A minibinder against a DUF1488 domain-containing protein

The starting design was an 81-residue helical minibinder that set its third and fourth helices against the strands and loops of a DUF1488 domain-containing protein from Betaproteobacteria.

Target sequence: MQIIFPKQSAIDPDTMGVAFPVEVDGVRRRVLISTEALEDHFGGDHNPDKKSVFEANRHIIEAKARQIIESGAQGDVLLRTAMF

Starting design: SRRRTLLRYVAILEEAARRGESADAMRRVVSEGLREAGVELTPRRLAFIERQLRAARSDPERAEAARELISFLRFQAYLLN

Structure prediction before any mutation:
């Protein structure tokens, strides 16, 4: 299983969390991290710029997404506060 | 492809922001790009777009102020084929 994380990221207006891409065996998928996870675990509670909070912690957040994908998760990957 | 279509509109938006074009001109570019690419314009997405355009209007360096809107559009393009 080949997992690659491109550099893009964006605020997801539907959830107000941060969306970022992943490619799994060449298939483009979406990862979403909740605002609550960013606030609870990455210092986001004192920084309104949630995308900046994500980018500062991108490596850790991508590592969690990788673990979930390697466990067999399909489709969109939702990273909630309880997962950290 | 829809991805290439939306990325063309992103380039138009970036240039419009650099030139200091009006929020209305930028809104038309964003709306047309999303429509032609088949990206759904939910009420939350519309509110987000309007908020970013409002912020860009107040910033003398409009390209910087439009960054989140550009990031959103690029990500939508990435998800298209």
């Amino acid at each position: 299983m080949q997992i690659i994380f491109p550099k893009q990221s964006a605020i997801d207006p539907d959830t107000m969390g941060v969306a970022f891409p992943v490619e799994v065996d060449g298939v483009r998928r979406r990862v979403l991290i909740s605002t609550e996870a960013l606030e609870d675990h990455f210092g986001g509670d004192h920084n309104p710029d949630k995308k900046s909070v994500f980018e500062a912690n991108r490596h850790i957040i991508e590592a969690k997404a990788r673990q979930i994908i390697e466990s067999g998760a399909q489709g969109d990957v939702l990273l909630r506060t309880a997962m950290f | 492809s829809r991805r290439r279509t939306l990325l063309r509109y992103v380039a138009i938006l970036e240039e419009a922001a650099r030139r200091g074009e009006s929020a209305d001109a930028m809104r038309r570019v964003v709306s047309e790009g999303l429509r032609e690419a088949g990206v759904e314009l939910t009420p939350r997405r519309l509110a987000f777009i309007e908020r970013q355009l409002r912020a860009a209007r107040s910033d003398p360096e409009r390209a910087e102020a439009a960054r989140e809107l550009i990031s959103f559009l690029r990500f939508q393009a990435y998800l298209l084929n």

On binder helix 4, F75 lay on the target's A10, A19, F20, P21 and R30, Y78 covered target P6, P21, E23 and R28, and E68 paired with target K51. Binder F48 and F72 rested on target P13, while binder T42, R44 and R45 surrounded target D14. All structures and binding changes here were predicted by computation, and none was checked by measurement.

The first candidate modeled F75R with Y78A, and the pair appeared to impair binding severely. No reliable bound arrangement emerged. Removing both aromatic rings probably stripped helix 4 of much of its packing around target P21, though neither substitution could be blamed separately. The starting design remained the running best.

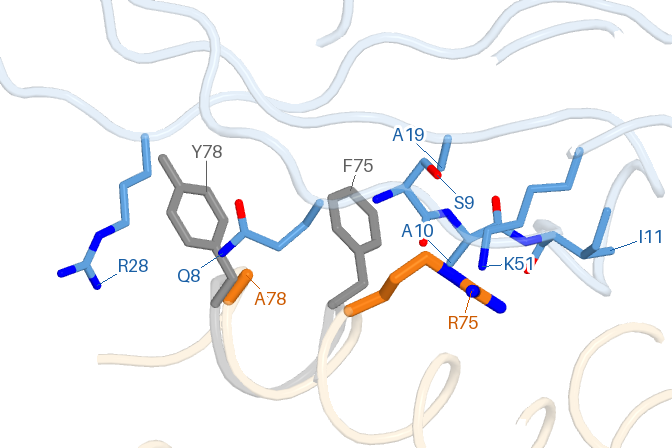
F75R and Y78A laid onto the earlier pose, with old side chains in gray, new ones in orange and target residues, including A10, A19 and R28, in blue. Here and below, any dashes link polar atoms that lie close in one sampled model; the description keeps to bonds found in a majority of the models.

Next to the running best, the E68D and Y78K candidate was predicted to bind better. Binder K78 still lay along target P6 and P21, reached Q8, and replaced the tyrosine's hydrogen bond to target E23 with a salt bridge. Its backbone and binder N81 hydrogen-bonded to target R28. These gains may have outweighed the losses at target K51, which no longer had a salt bridge from the shortened binder residue 68 or a hydrogen bond from binder S71. Both substitutions were carried forward.

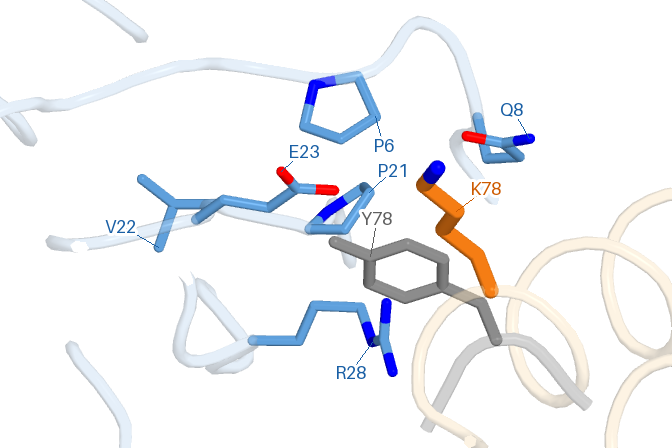
Y78K beside target P6, Q8, P21, E23 and R28.

With F48R and S71A introduced, predicted affinity fell sharply, and both were dropped. Binder F48 had leaned on target P13 and binder S71 on target K51, but the candidate could not be placed with confidence. A charged arginine is plausibly a poor partner for a proline ring, although its effect was not isolated.

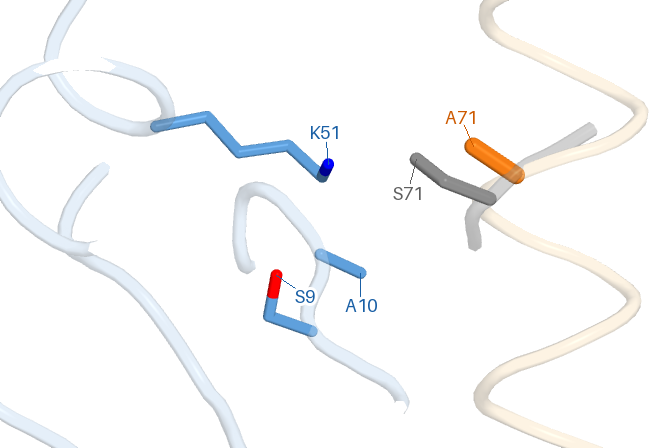
S71A laid onto the earlier pose, near target S9, A10 and K51.

Within this binder, F75I alone greatly decreased computed affinity and was set aside. The phenylalanine had spanned target Q8, A10, A19, F20, P21 and R30, and no dependable complex was found without it. In this sequence, the smaller branched side chain may have given too little contact to settle helix 4.

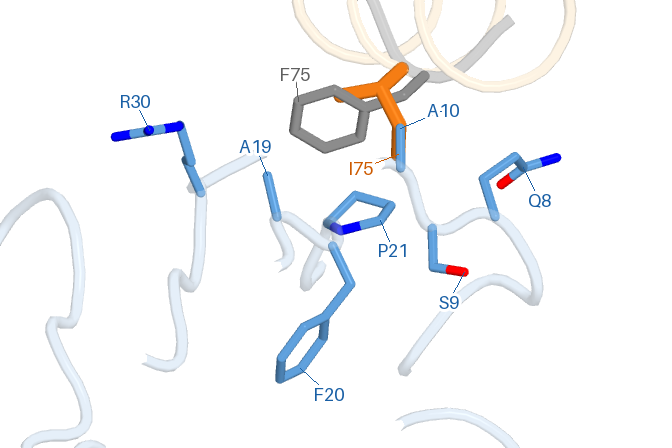
F75I among target A10, A19, F20, P21 and R30.

Modeled next were T42Y, R44N, F72Y and L79Q, which together appeared to weaken binding greatly and were discarded. Binder T42 and R44 had hydrogen-bonded to target D14, binder F72 had touched target P13, and binder L79 had grazed target P21 and R28 to R30. The candidate's placement was uncertain, so a loosened hold on D14 was only one possible cause.

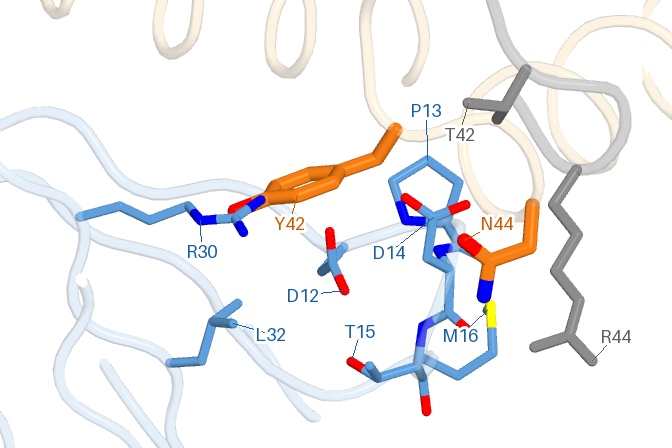
T42Y and R44N laid onto the earlier pose, around target P13, D14 and M16.

The R44E candidate was expected to bind worse than the running best and was not kept. Arginine had donated a hydrogen bond to the backbone of target D14. Glutamate still touched D14, but could not donate that bond and put one negative charge beside another, which probably explains the decline. Binder E64 also came near the like-charged target D49.

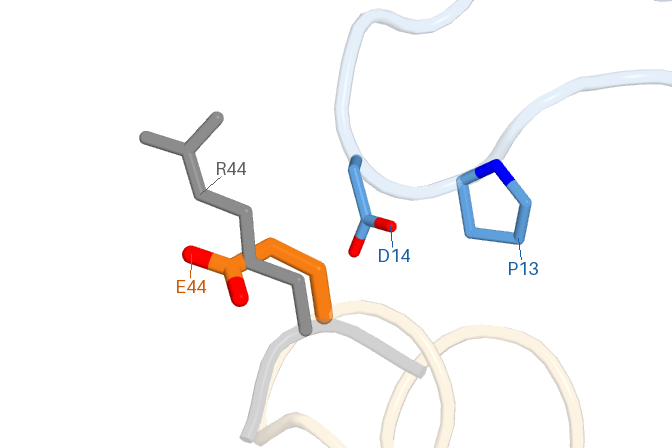
R44E next to target P13 and D14.

With L79Y in place, modeled affinity dropped steeply, so leucine stayed. Where leucine had made only glancing contact, tyrosine pressed on target R28, R29 and R30 and hydrogen-bonded to the R29 backbone. However, binder L80 and N81 lost their hydrogen bonds to target R28, and binder K78 left target Q8. The larger ring seems to have gained its contacts at its neighbors' expense.

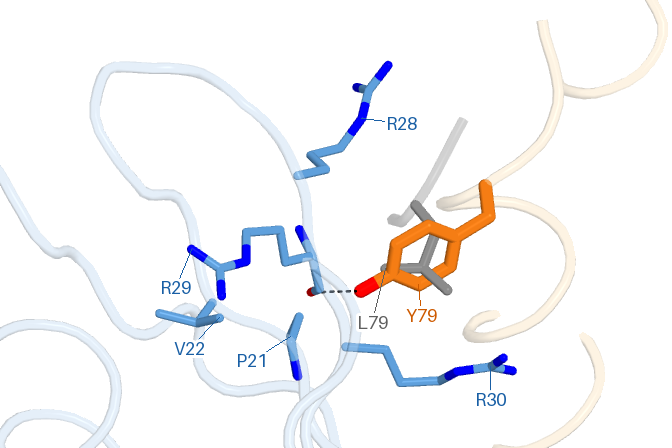
L79Y alongside target R28, R29 and R30.

Together, R3H and F75L greatly reduced the binder's predicted affinity, and neither was retained. Histidine should have eased the repulsion between binder R3 and target R28, while leucine removed the flat ring lying over target A19 to P21. The model gave no trustworthy placement, so their separate effects were unknown.

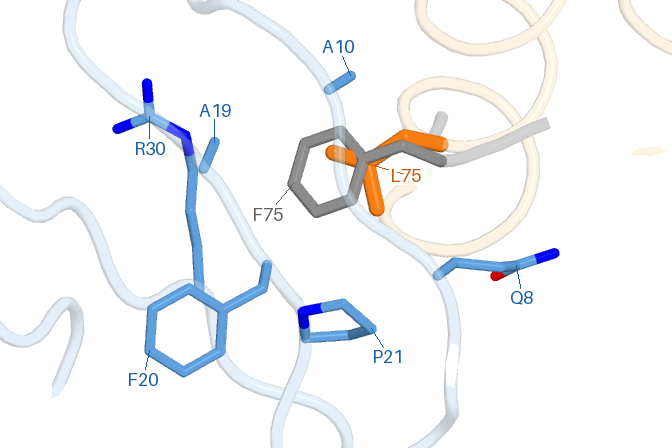
F75L with target A10, A19, F20 and P21.

The next model combined F75S and L80T, which appeared to damage binding badly and were left behind. No clear binding mode was found. Binder L80 had bonded to target R28 through its backbone, which threonine could in principle also do. A small polar serine on the largely nonpolar patch around target A19 and P21 was thus the likelier cause, though unproven.

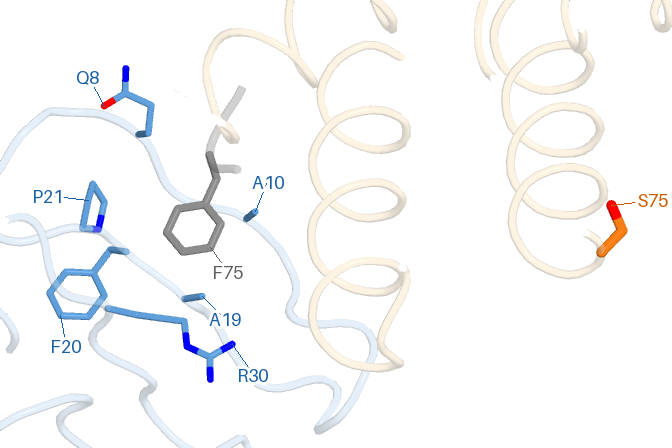
F75S laid onto the earlier pose, over target A10, A19, F20 and P21.

Compared with the running best, the K78D candidate was computed to bind far worse and was rejected. Aspartate formed a salt bridge with target R28 and still touched Q8 and P21, but gave up lysine's contact with target P6, its salt bridge to E23 and its backbone bond to R28. Binder N81 also lost its bond to R28. A new charge pair apparently could not replace the reach of a long side chain.

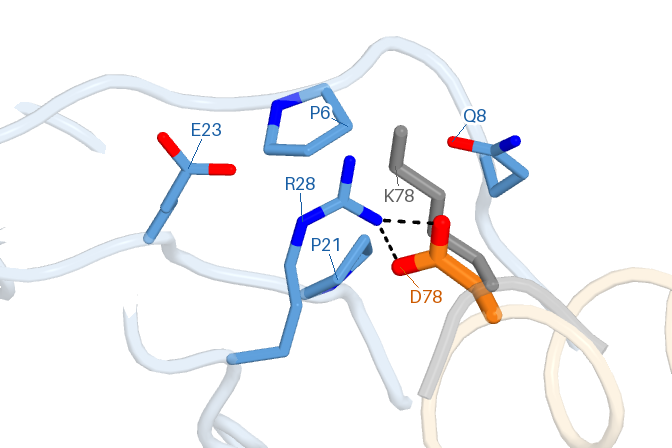
K78D amid target P6, Q8, P21, E23 and R28.

Once R3N, T42I, R44Y and K78E were introduced, predicted affinity fell a long way, and none was adopted. The set replaced hydrogen-bonding partners of target D14, reversed the charge facing target E23 and removed a positive charge near target R28. Either of the first two changes could have hurt, but the complex was too uncertain to tell.

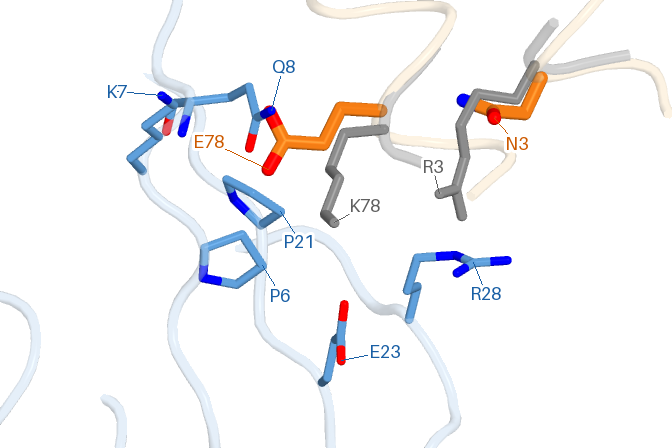
K78E and R3N laid onto the earlier pose, near target P21, E23 and R28.

The K78W substitution increased the binder's predicted affinity and entered the running best. Tryptophan gave up the salt bridge with target E23 but spread across target P6, Q8, P21, E23 and R28, keeping the backbone bond to R28. Its broad ring probably suits a surface made of prolines and the carbon stems of charged side chains. Elsewhere, binder D68 gained a salt bridge with target K51, while binder L80 and N81 lost their bonds to target R28.

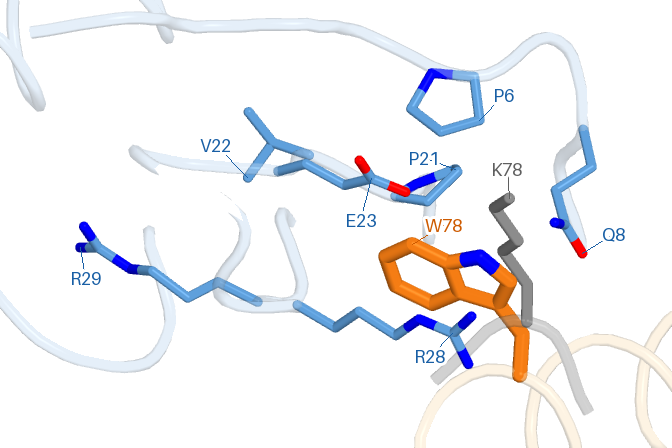
K78W against target P6, Q8, P21, E23 and R28.

Modeled as a set, S31L, Q52M, D68E and F75I appeared to enhance binding, and all were carried forward. Binder positions 31 and 52 had no lasting target contact before or after, and E68 kept the salt bridge to target K51. Binder I75 held target A10, A19, F20 and P21, trading Q8 and R30 for S9. Binder W78 exchanged target Q8 for V22, binder S71 met target A10, and binder R3 settled against target R28. F75I had fared very poorly alone, so its effect evidently depended on the surrounding sequence, perhaps W78 or E68. No single substitution could take the credit.

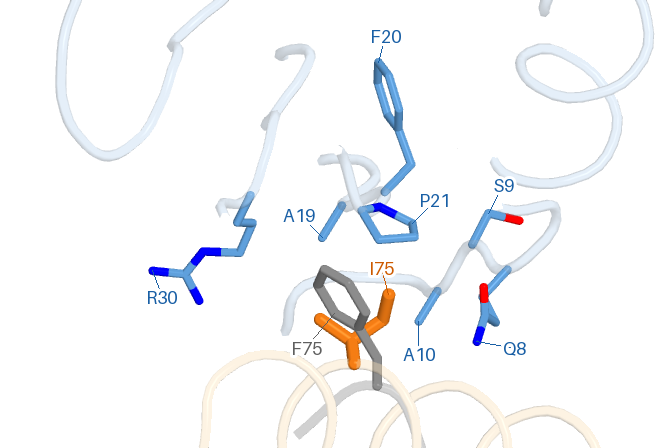
F75I beside target S9, A10, A19, F20 and P21.

Against the new running best, the F48V candidate was predicted to bind far worse, and phenylalanine was retained. Valine kept target P13 and touched M16 but lost I11. Binder I75 also came off target F20, binder R3 stopped resting on target R28, and binder W78 lost a hydrogen bond to the target R29 backbone. The large ring may therefore help seat the whole interface.

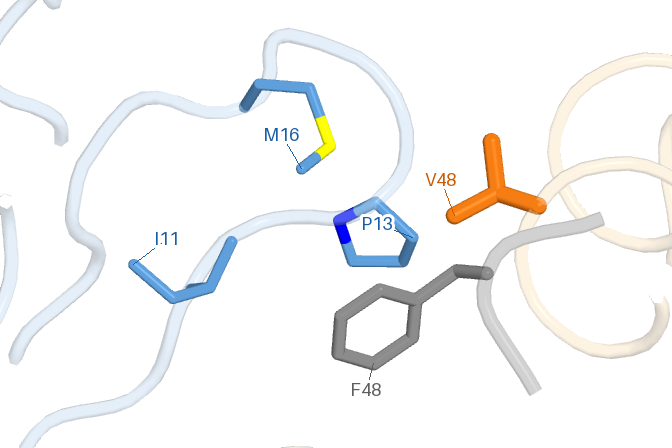
F48V near target I11, P13 and M16.

With Q76E and L80K added, computed affinity fell markedly, and both were dropped. Binder residue 76 went from no stable contact to brushing target R30, and binder K80 kept the backbone bond that L80 was again making to target R28. These contacts did not explain the loss.

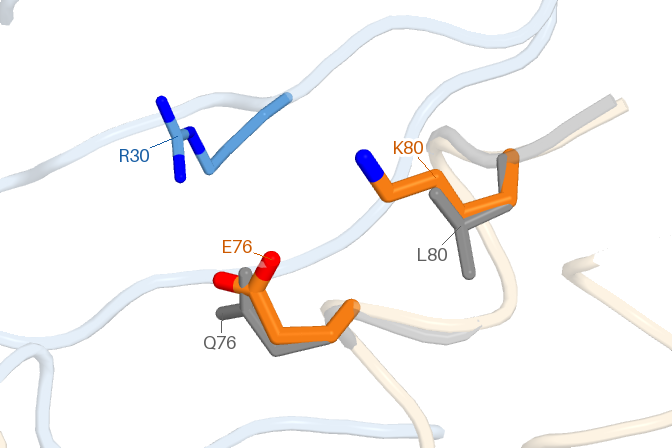
Q76E and L80K with target R30.

On its own, R45H lowered the binder's expected affinity and was not kept. Histidine still lay against target P13 and D14, but made a hydrogen bond to D14 in place of arginine's salt bridge. That charge pair seemed to be worth more than relief from the nearby positive charge of target R30, or a new contact between binder R74 and target Q8.

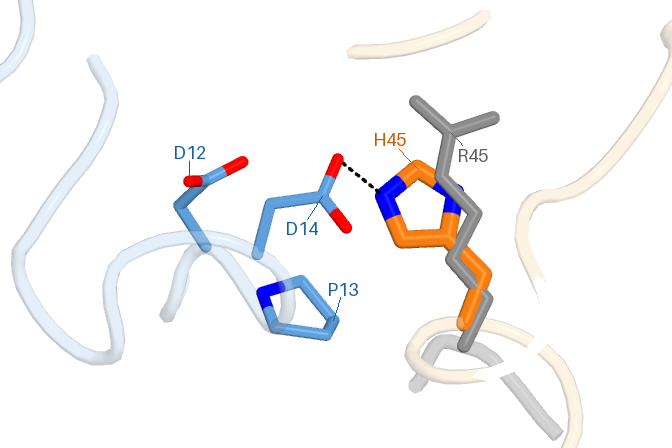
R45H beside target D12, P13 and D14.

The following model carried F48Q and W78R, which appeared to impair binding heavily and were discarded. Polar side chains replaced both the ring on target I11 and P13 and the ring on the target patch around P6 and P21. Lost nonpolar packing was a reasonable explanation, but no convincing complex was available to show it.

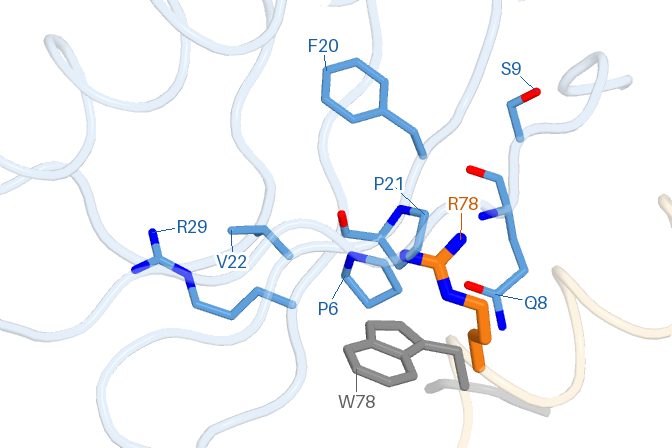
W78R laid onto the earlier pose, near target P6, P21, V22 and R29.

Beside the running best, the candidate with T42S, R45K, R51M and F72Y was predicted to bind worse and was not adopted. Binder S42 preserved the hydrogen bond to target D14, and binder Y72 stayed on target P13. Binder K45, however, only skimmed P13 and D14 and formed no salt bridge, while binder M51 lost a faint contact with target M16. The missing salt bridge fitted the R45H result, although it was not isolated here.

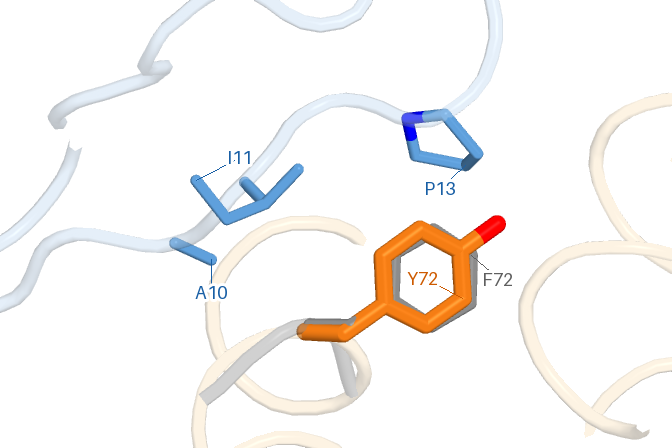
F72Y with target A10, I11 and P13.

With R45H and E68D introduced together, modeled affinity fell sharply, and neither was kept. The salt bridges to target D14 and K51 both disappeared, binder T42 lost its bond to D14, and binder F48 slipped off target I11. The decline exceeded that of R45H alone, suggesting that glutamate's extra reach toward K51 mattered in this background, even though aspartate had been tolerated earlier.

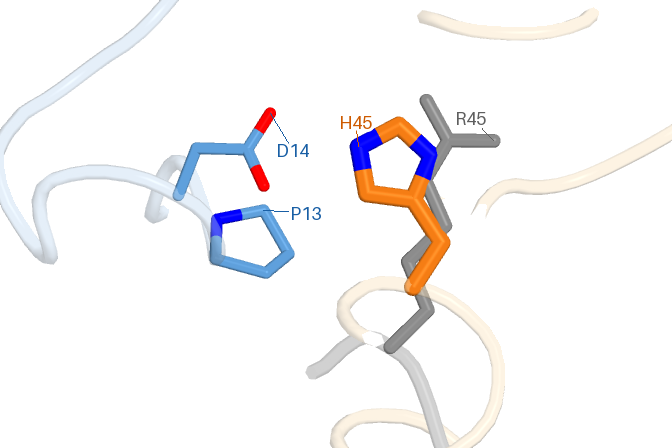
R45H facing target P13 and D14.

The best design overall came from the candidate that added S31L, Q52M, D68E and F75I. It differed from the start by S31L, Q52M, F75I and Y78W, and was predicted to bind far better, with a confidently modeled interface.

Final design: SRRRTLLRYVAILEEAARRGESADAMRRVVLEGLREAGVELTPRRLAFIERMLRAARSDPERAEAARELISFLRIQAWLLN

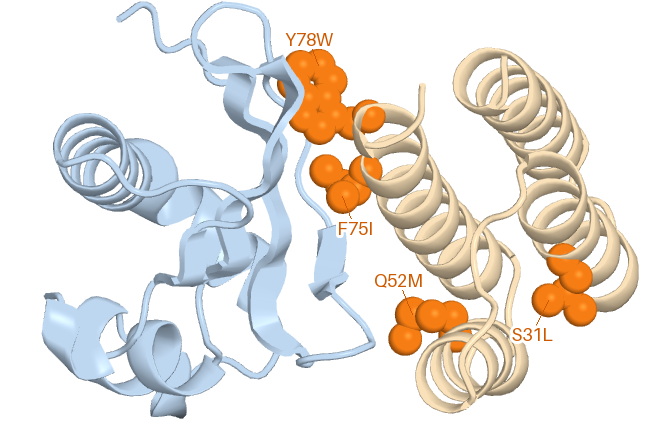
The final complex, with the target in pale blue, the binder in pale orange and side chains that differ from the start as orange spheres.

For this target, the predictions favored nonpolar packing from binder positions 48, 75 and 78, supported by charge pairs. Position 78 did best with tryptophan spread over target P6, P21 and their neighbors; lysine was workable, but a short acid was not. Position 75 suited a hydrophobic side chain on target A10 and A19 to P21, either phenylalanine or, only alongside the later substitutions, isoleucine. Position 48 favored phenylalanine against target I11 and P13. Target D14 was best served by binder R44 and R45 with a small hydroxyl side chain at 42, and target K51 by binder E68. The predictions argued against an acid at binder position 44, a smaller side chain at 48, giving up the salt bridge from 45, and a tyrosine at 79, which came at the cost of the binder tail's hydrogen bonds to target R28.